# Point mutations in a minibinder designed against a bacterial tail assembly chaperone

Target, a bacterial tail assembly chaperone: MKKFKIDLTEYNVTVSVNKRNEETNQIDLVTEEIPYPIKINLYQWLRMPGMFKGGVEICDACDLAKTIRDADDDITLDETELKLLTTAMDTLIAQKNDPARGVQALGGEVHEECIRRVFKAEEVR

Starting binder, 67 residues: SEKEIIILQFYINFPFFQKEFDEFYNEIEEALEEGDEEEVEEVWDDFLDFAYRNNPDRLEDYLEIYN

Co-folded model of the target and the binder:
Amino acid sequence: MKKFKIDLTEYNVTVSVNKRNEETNQIDLVTEEIPYPIKINLYQWLRMPGMFKGGVEICDACDLAKTIRDADDDITLDETELKLLTTAMDTLIAQKNDPARGVQALGGEVHEECIRRVFKAEEVR
Amino acid sequence: SEKEIIILQFYINFPFFQKEFDEFYNEIEEALEEGDEEEVEEVWDDFLDFAYRNNPDRLEDYLEIYN
């Protein structure tokens, strides 16, 4: 049975913030570096209402979410567990943007490394 | 600070609320720079109220995972 290692170690992303410049009284676009909340994001995505339709899948996804929450630097998933995770993320990637309802598909530069760690996870023995 | 980081981590997943998160971030950073601990807690409480009203599940998960 193939196993895959997902790196969960903290990493920084760049976020743009509009900030008041006290000297000019103008609004400047400033960048900040913060740790990406990889564990929280993966945990929540697996547990989203409606993400999975079968009762067994819902239970298995919630169990995987708890394993991710409780992990340290990484986790090792089999093909079935990886499929639960990639299915959840592909569902969010495929969402249609709907600004009127505040819905935005998963994507963009800030999420790229998270997506890469999951979708390009290295097989281990 | 930890509070500033959490505000921006919420923004990453909810960019539609950028204006509100910009305001929380700016107010709390300014209060921290001034050493006004009472103002820091007031802004933080306003942020928590906003987060709870708009995404209570995410706030609960933050509290469970980080605290």
């Amino acid at each position: 049975m193939k196993k895959f290692k997902i790196d969960l170690t903290e990493y920084n992303v760049t976020v743009s913030v509009n900030k008041r410049n006290e000297e000019t009284n103008q609004i400047d676009l400033v960048t900040e570096e913060i740790p990406y909340p990889i564990k929280i994001n993966l945990y929540q995505w697996l547990r989203m209402p409606g993400m999975f339709k079968g009762g067994v899948e819902i239970c298995d996804a919630c169990d995987l979410a708890k394993t991710i929450r409780d992990a340290d630097d990484d986790i090792t998933l089999d093909e079935t567990e990886l499929k639960l995770l990639t299915t959840a993320m592909d569902t969010l990637i495929a969402q249609k943007n709907d600004p009127a309802r505040g819905v935005q598909a998963l994507g963009g530069e800030v999420h790229e490394e998270c997506i890469r760690r999951v979708f390009k996870a290295e097989e281990v023995r | 600070s930890e509070k500033e980081i959490i505000i921006l981590q919420f923004y990453i997943n909810f960019p539609f609320f950028q204006k509100e998160f910009d305001e929380f971030y700016n107010e709390i950073e300014e209060a921290l720079e001034e050493g006004d601990e009472e103002e820091v807690e007031e802004v933080w409480d306003d942020f928590l109220d906003f987060a709870y009203r708009n995404n209570p599940d995410r706030l609960e998960d933050y509290l469970e995972i980080y605290n």

The site spans strand, loop and helical parts of the target. The binder's first helix lies along target Val15, Val17 and Ile34 to Pro37, and the following loop reaches target Pro99 and Gln104. Its second helix meets target Val17 to Lys19 and Glu32, while its fourth faces target Ile40, Asn41, Tyr43, Gln44, Arg47 and Arg69.

All structures and binding effects described here are computational predictions, not measurements. Each mutant is built from and compared with the parent sequence, meaning the best design up to that point.

## R58Y

Binder Arg58, in the fourth helix, hydrogen-bonds to target Asn41 and Gln44 and rests against the latter. Replacing it with tyrosine is predicted to improve binding, and the mutant becomes the parent sequence. Tyr58 keeps the bond to Asn41 and contacts Ile40 as well as Gln44. An aromatic ring probably suits this partly nonpolar patch, while still offering a polar tip.

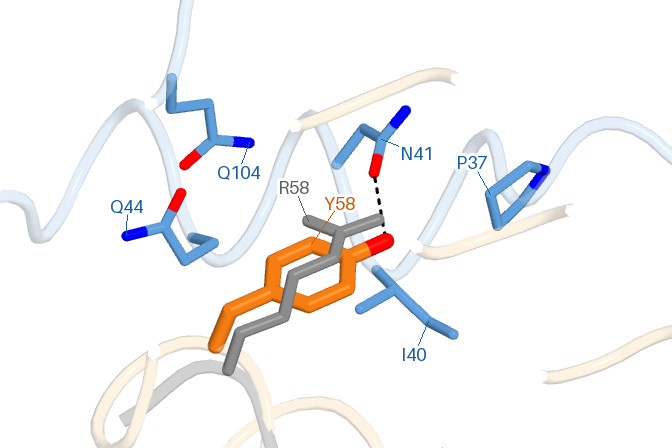
R58Y (old side chain gray, new orange) with target Pro37, Ile40, Asn41, Gln44 and Gln104 (blue). Here and below, any dashes link polar atoms that lie close in one sampled model; the text counts only contacts that most of the models share.

## N54L

Binder Asn54, in the third helix, has no persistent contact with the target. With leucine here, predicted binding is essentially unchanged, and the parent sequence stands. Leu54 only grazes target Val103, probably burying too little surface to matter.

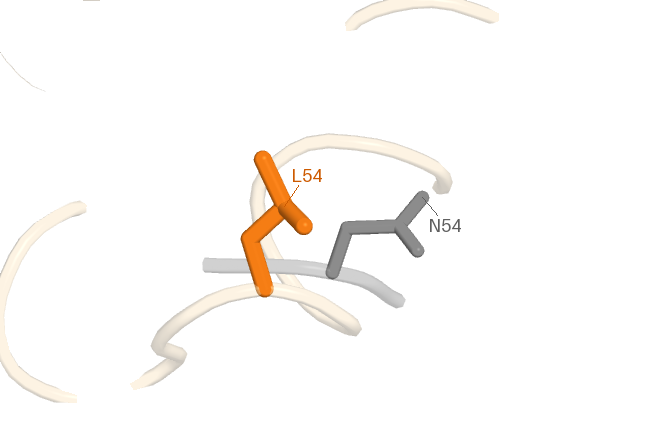
N54L, with no target residue near enough to be drawn.

## F16E

Binder Phe16, in the loop after the first helix, rests on target Pro99. Glutamate leaves predicted binding about the same and is not adopted. Glu16 makes no lasting target contact, which suggests that the ring's contact with the proline contributes little.

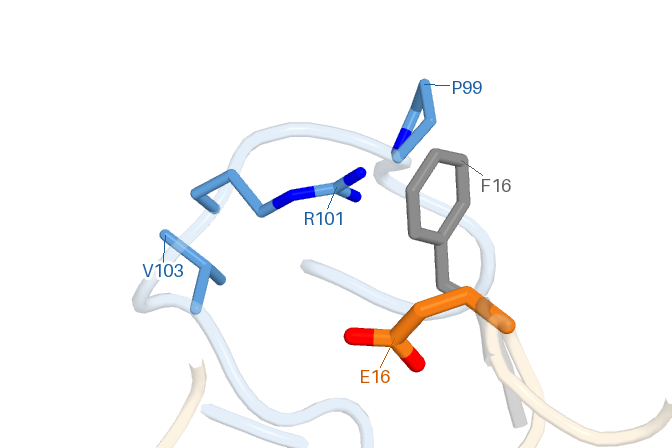
F16E with target Pro99, Arg101 and Val103.

## N54Y

Binder Asn54, which sits clear of the target, is changed to tyrosine. This mutation is predicted to impair binding and is discarded. Tyr54 merely brushes target Gly102, and binder Asp61 loses contact with target Gln44. Since leucine is tolerated, the larger ring may disturb the binder's fit indirectly, although the contacts give no clear cause.

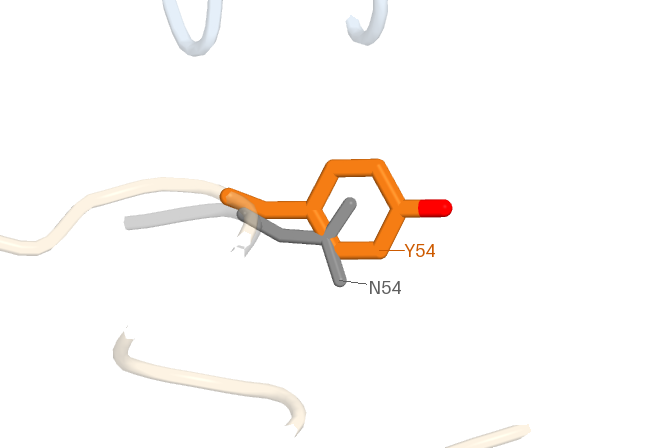
N54Y, with no target residue within drawing range.

## Y11H/F16E

Binder Tyr11, in the first helix, lies against target Val15 and hydrogen-bonds to the backbone of target Ser16, while binder Phe16 touches target Pro99. The double mutant is predicted to improve binding, and both mutations enter the parent sequence.

His11 preserves the tyrosine's interactions with a smaller ring. Glu16 now contacts target Pro99 and Asn97, hydrogen-bonding to the latter, and the backbone of binder Asn13 gains a bond to target Gln104. Because F16E alone is neutral, Y11H appears to matter, but whether it acts independently or only alongside Glu16 is untested.

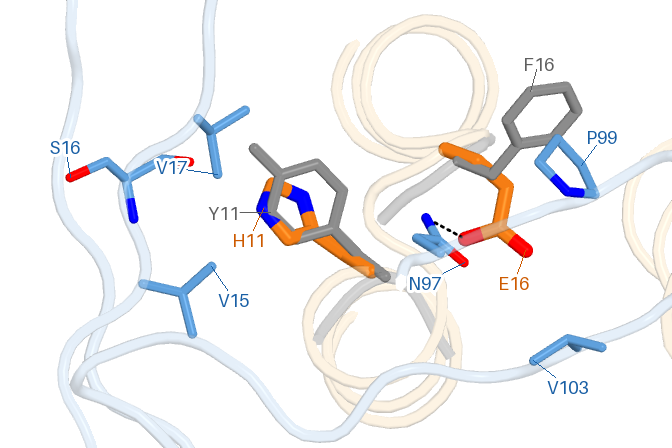
Y11H/F16E with target Val15, Ser16, Val17, Asn97, Pro99 and Val103.

## I5L

Binder Ile5, early in the first helix, sits against target Pro35. Its isomer leucine is predicted to impair binding, so isoleucine stays. Leu5 reaches target Ile34 as well as Pro35, but binder Leu8 loses target Val17, and the backbone bond between binder Ile12 and target His111 disappears. The different branching may shift the helix at the expense of contacts further along.

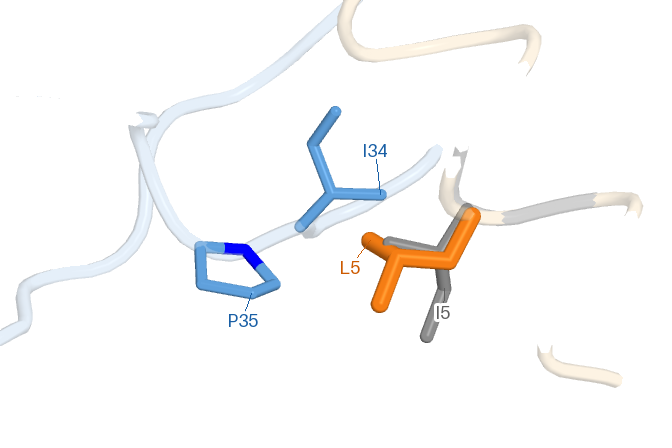
I5L with target Ile34 and Pro35.

## I65H

Binder Ile65, in the fourth helix, nestles against target Ile40, Tyr43 and Arg69. Histidine is predicted to impair binding and is not retained. His65 touches target Lys39 and Ile40 but gives up Tyr43 and Arg69. A flat, polar ring is probably a poorer match for this surface than a branched aliphatic group.

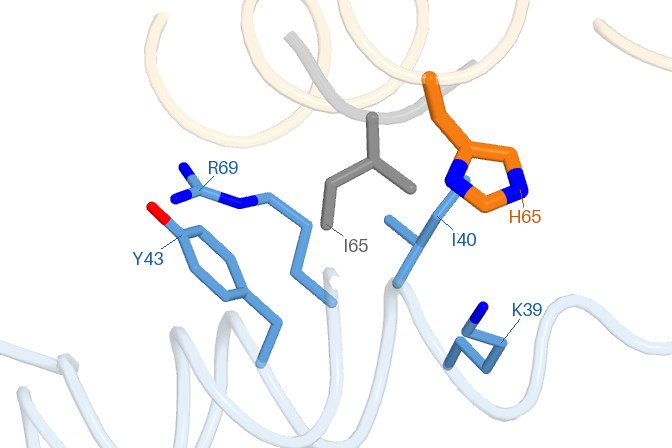
I65H with target Lys39, Ile40, Tyr43 and Arg69.

## I65V

Binder Ile65, in contact with target Ile40, Tyr43 and Arg69, is shortened to valine. The change is predicted to improve binding and joins the parent sequence. Val65 keeps those partners and adds target Lys39, while binder Glu64 gains contact with target Tyr43. The smaller side chain may let the helix settle more snugly. Binder Glu16 parts from target Asn97, so that interaction seems dispensable.

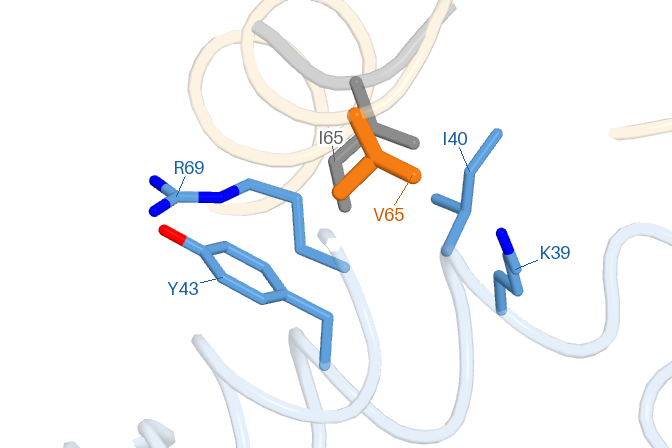
I65V with target Lys39, Ile40, Tyr43 and Arg69.

## D22T/E29D

In the second helix, binder Asp22 touches target Val17 and hydrogen-bonds to the backbone of target Asn18. Binder Glu29 forms a salt bridge with target Lys19, close to the like charge of target Glu32. Together, the mutations are predicted to impair binding, and neither is kept.

Asp29 retains the salt bridge and escapes the like charge, but Thr22 only skims Val17 and Asn18. Binder Leu8 and His11 also lose contacts along target Val15 to Val17. A looser hold on this strand could explain the result, though the mutations' effects cannot be separated.

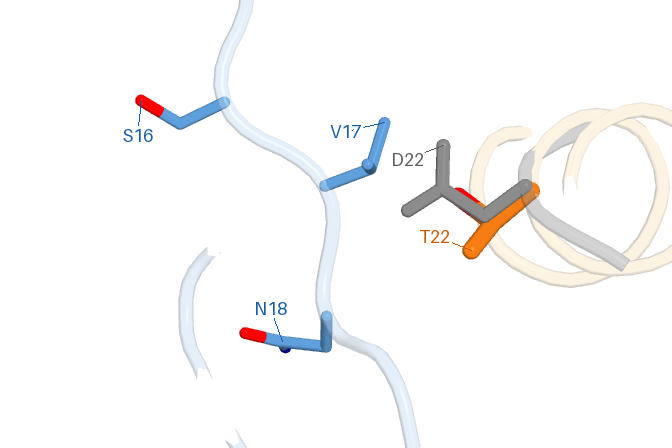
The D22T mutation of the pair, with target Ser16, Val17 and Asn18.

## F14Q

Binder Phe14, in the loop after the first helix, makes only glancing contact with target Gln104. Glutamine is predicted to impair binding severely and is rejected. Gln14 has no stable target partner, and binder His11 loses its bond to target Ser16. These changes hardly account for so large an effect; the phenylalanine may instead support the binder's own fold.

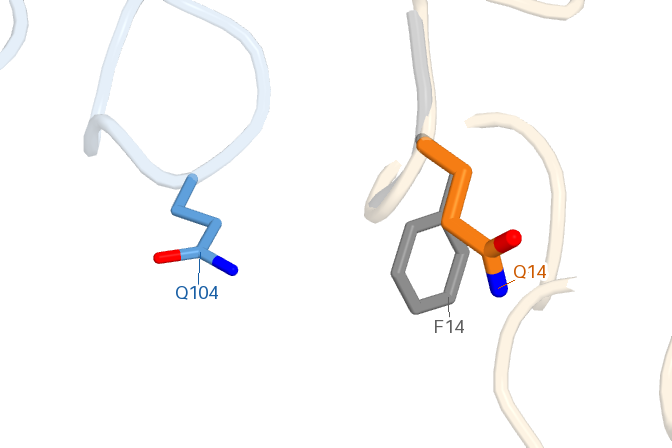
F14Q with target Gln104.

## D61M

Binder Asp61, in the fourth helix, lies against target Tyr43 and Gln44 and forms a salt bridge with target Arg47. Methionine is predicted to impair binding greatly, so aspartate remains. Met61 still touches Tyr43 and Gln44 but cannot pair with Arg47, and the salt bridge from binder Glu64 to target Arg69 also goes. Losing charge complementarity on this basic face is a likely cause.

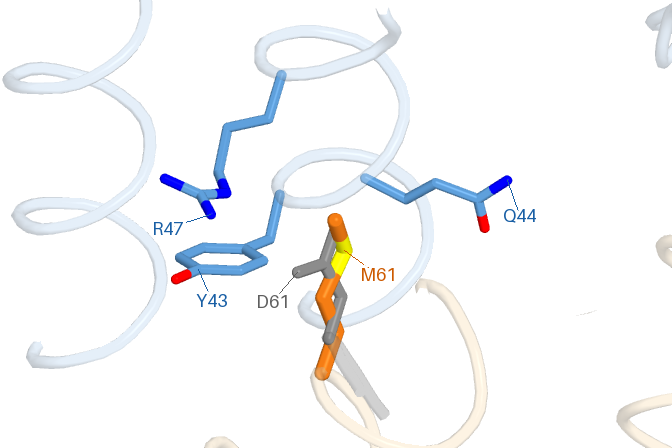
D61M with target Tyr43, Gln44 and Arg47.

## Q18I

Binder Gln18, in the second helix, lightly brushes target Ser16 and Asn18. Isoleucine has no appreciable effect on predicted binding, and the parent sequence is unchanged. Ile18 forms no regular contact with the target, consistent with a peripheral position that contributes little.

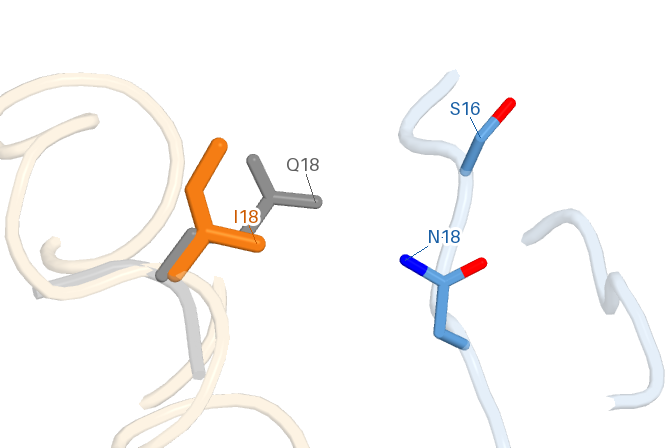
Q18I with target Ser16 and Asn18.

## V65L

Binder Val65 contacts target Lys39, Ile40, Tyr43 and Arg69. Leucine is predicted to impair binding, and valine is retained. Leu65 loses Lys39, and binder Glu64 separates from target Tyr43, undoing the contacts gained with valine. Taken with isoleucine and histidine, this suggests that the position favors a compact nonpolar side chain.

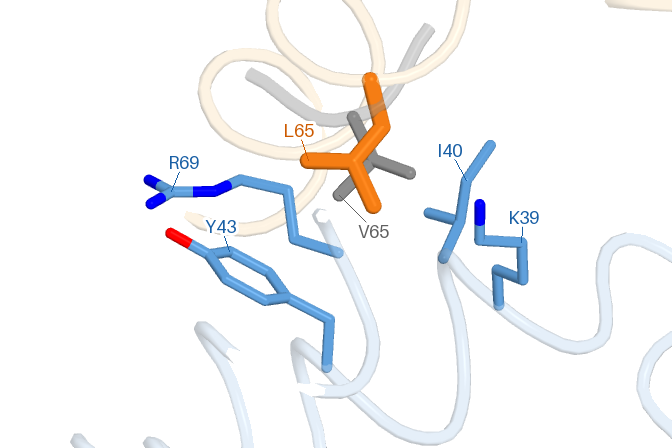
V65L with target Lys39, Ile40, Tyr43 and Arg69.

## Q9L

Binder Gln9, in the first helix, hydrogen-bonds to the backbone of target Pro35 and leans on target Pro37. The leucine mutant is predicted to impair binding sharply and is set aside. Leu9 contacts target Ile34 and Pro37 but cannot supply the hydrogen bond, while binder Leu8 and Ile12 lose target Val17 and Pro37, respectively. The glutamine amide probably fixes the helix's position in a way that nonpolar contact cannot.

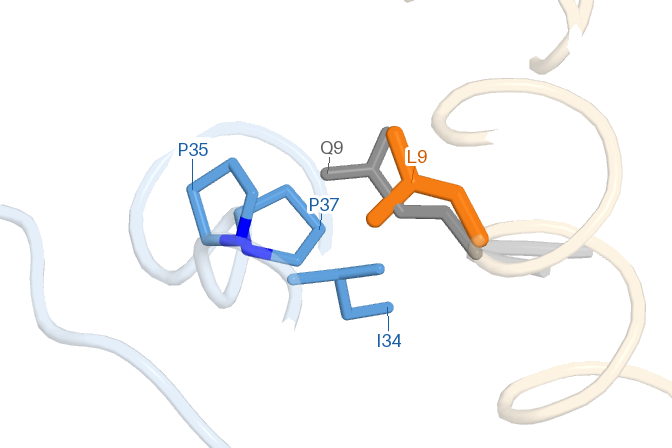
Q9L with target Ile34, Pro35 and Pro37.

## D61E

Binder Asp61, which touches target Tyr43 and Gln44 and pairs with target Arg47, is lengthened to glutamate. This is predicted to impair binding, though less than methionine, and is not carried forward. Glu61 keeps the same interactions, but binder Val65 loses target Arg69. Length therefore seems to matter as well as charge, perhaps because the extra methylene displaces the helix.

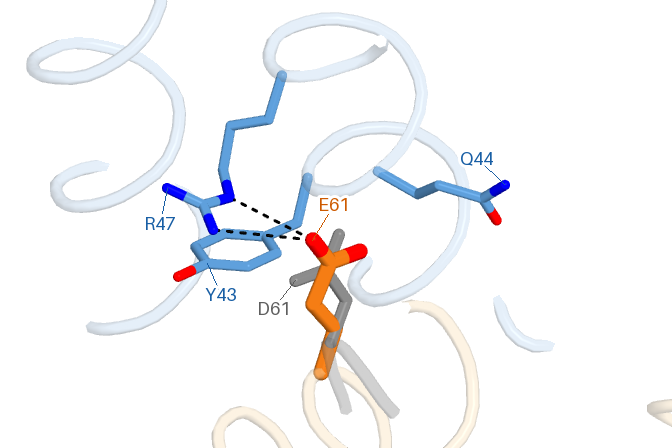
D61E with target Tyr43, Gln44 and Arg47.

## I12T/E16H

Binder Ile12, in the first helix, is surrounded by target Val15, Tyr36, Pro37 and Val110, and its backbone hydrogen-bonds to target His111. Binder Glu16 touches target Pro99. The combination is predicted to impair binding and is dropped.

Thr12 keeps only Val110 and the backbone bond, whereas His16 contacts target Pro99 and Gly102. Underfilling the hydrophobic pocket with a small, polar threonine is a plausible explanation, but neither mutation is tested alone.

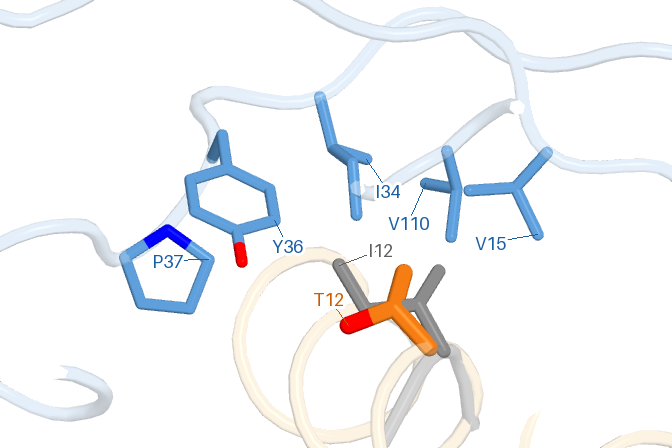
The I12T mutation of the pair, with target Val15, Ile34, Tyr36, Pro37 and Val110.

## N13T

Binder Asn13, at the end of the first helix, hydrogen-bonds to target Asn41 and Gln104. Threonine is predicted to impair binding substantially, and asparagine is kept. Thr13 makes only marginal contact with those residues and target Pro37, and binder Leu8 and Ile12 lose contacts too. The shorter, branched side chain probably cannot reproduce the asparagine's link between separate segments of the target.

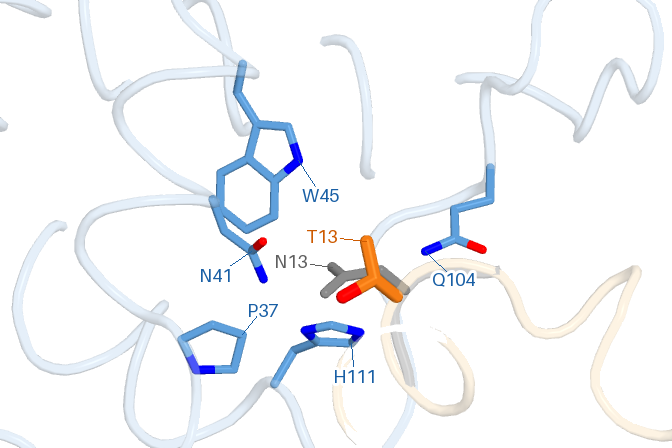
N13T with target Pro37, Asn41, Trp45, Gln104 and His111.

## Final design

The best design overall carries Y11H/F16E/R58Y/I65V. It is predicted to improve binding greatly over the starting binder, and its interface is modelled with confidence.

Final binder: SEKEIIILQFHINFPEFQKEFDEFYNEIEEALEEGDEEEVEEVWDDFLDFAYRNNPDYLEDYLEVYN

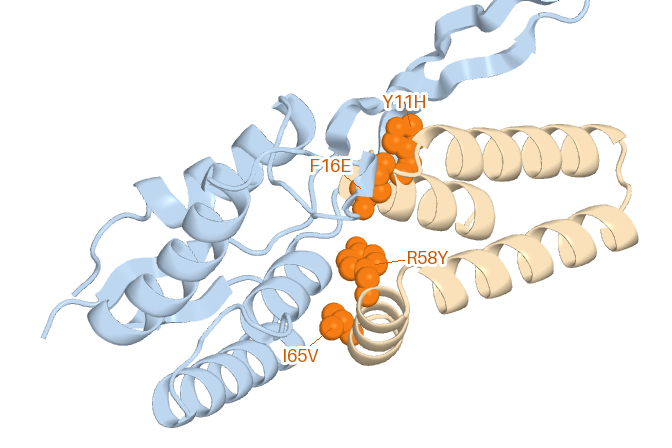
The final complex, with the target pale blue, the binder pale orange and the side chains that differ from the start as orange spheres.

## What the predictions favor for this target

In the binder's first helix, the predictions favor polar anchors amid hydrophobic contacts. Gln9 bonds to the backbone of target Pro35, and Asn13 links target Asn41 and Gln104. Binder Ile5 covers target Pro35, Leu8 meets target Val17 and Ile34, and Ile12 fills the pocket by target Val15, Tyr36 and Val110. Binder His11, introduced alongside Glu16, bonds to the backbone of target Ser16. The second helix extends this hold through Asp22, Tyr25, Asn26 and Glu29, although none is tested individually.

In the fourth helix, the favored residues are tyrosine at 58 against target Ile40 and Asn41, a short acid at 61 for target Arg47, and a compact valine at 65 between target Lys39, Ile40, Tyr43 and Arg69. Binder Glu64 supplies a further salt bridge to target Arg69.

The predictions argue most strongly against removing the hydrogen bonds at binder positions 9 and 13, the charge at 61 or the phenylalanine at 14, even though the last scarcely meets the target. They also disfavor longer side chains at 61 and 65, leucine at 5 and tyrosine at 54, whereas added hydrophobicity at peripheral positions 18 and 54 brings no predicted gain.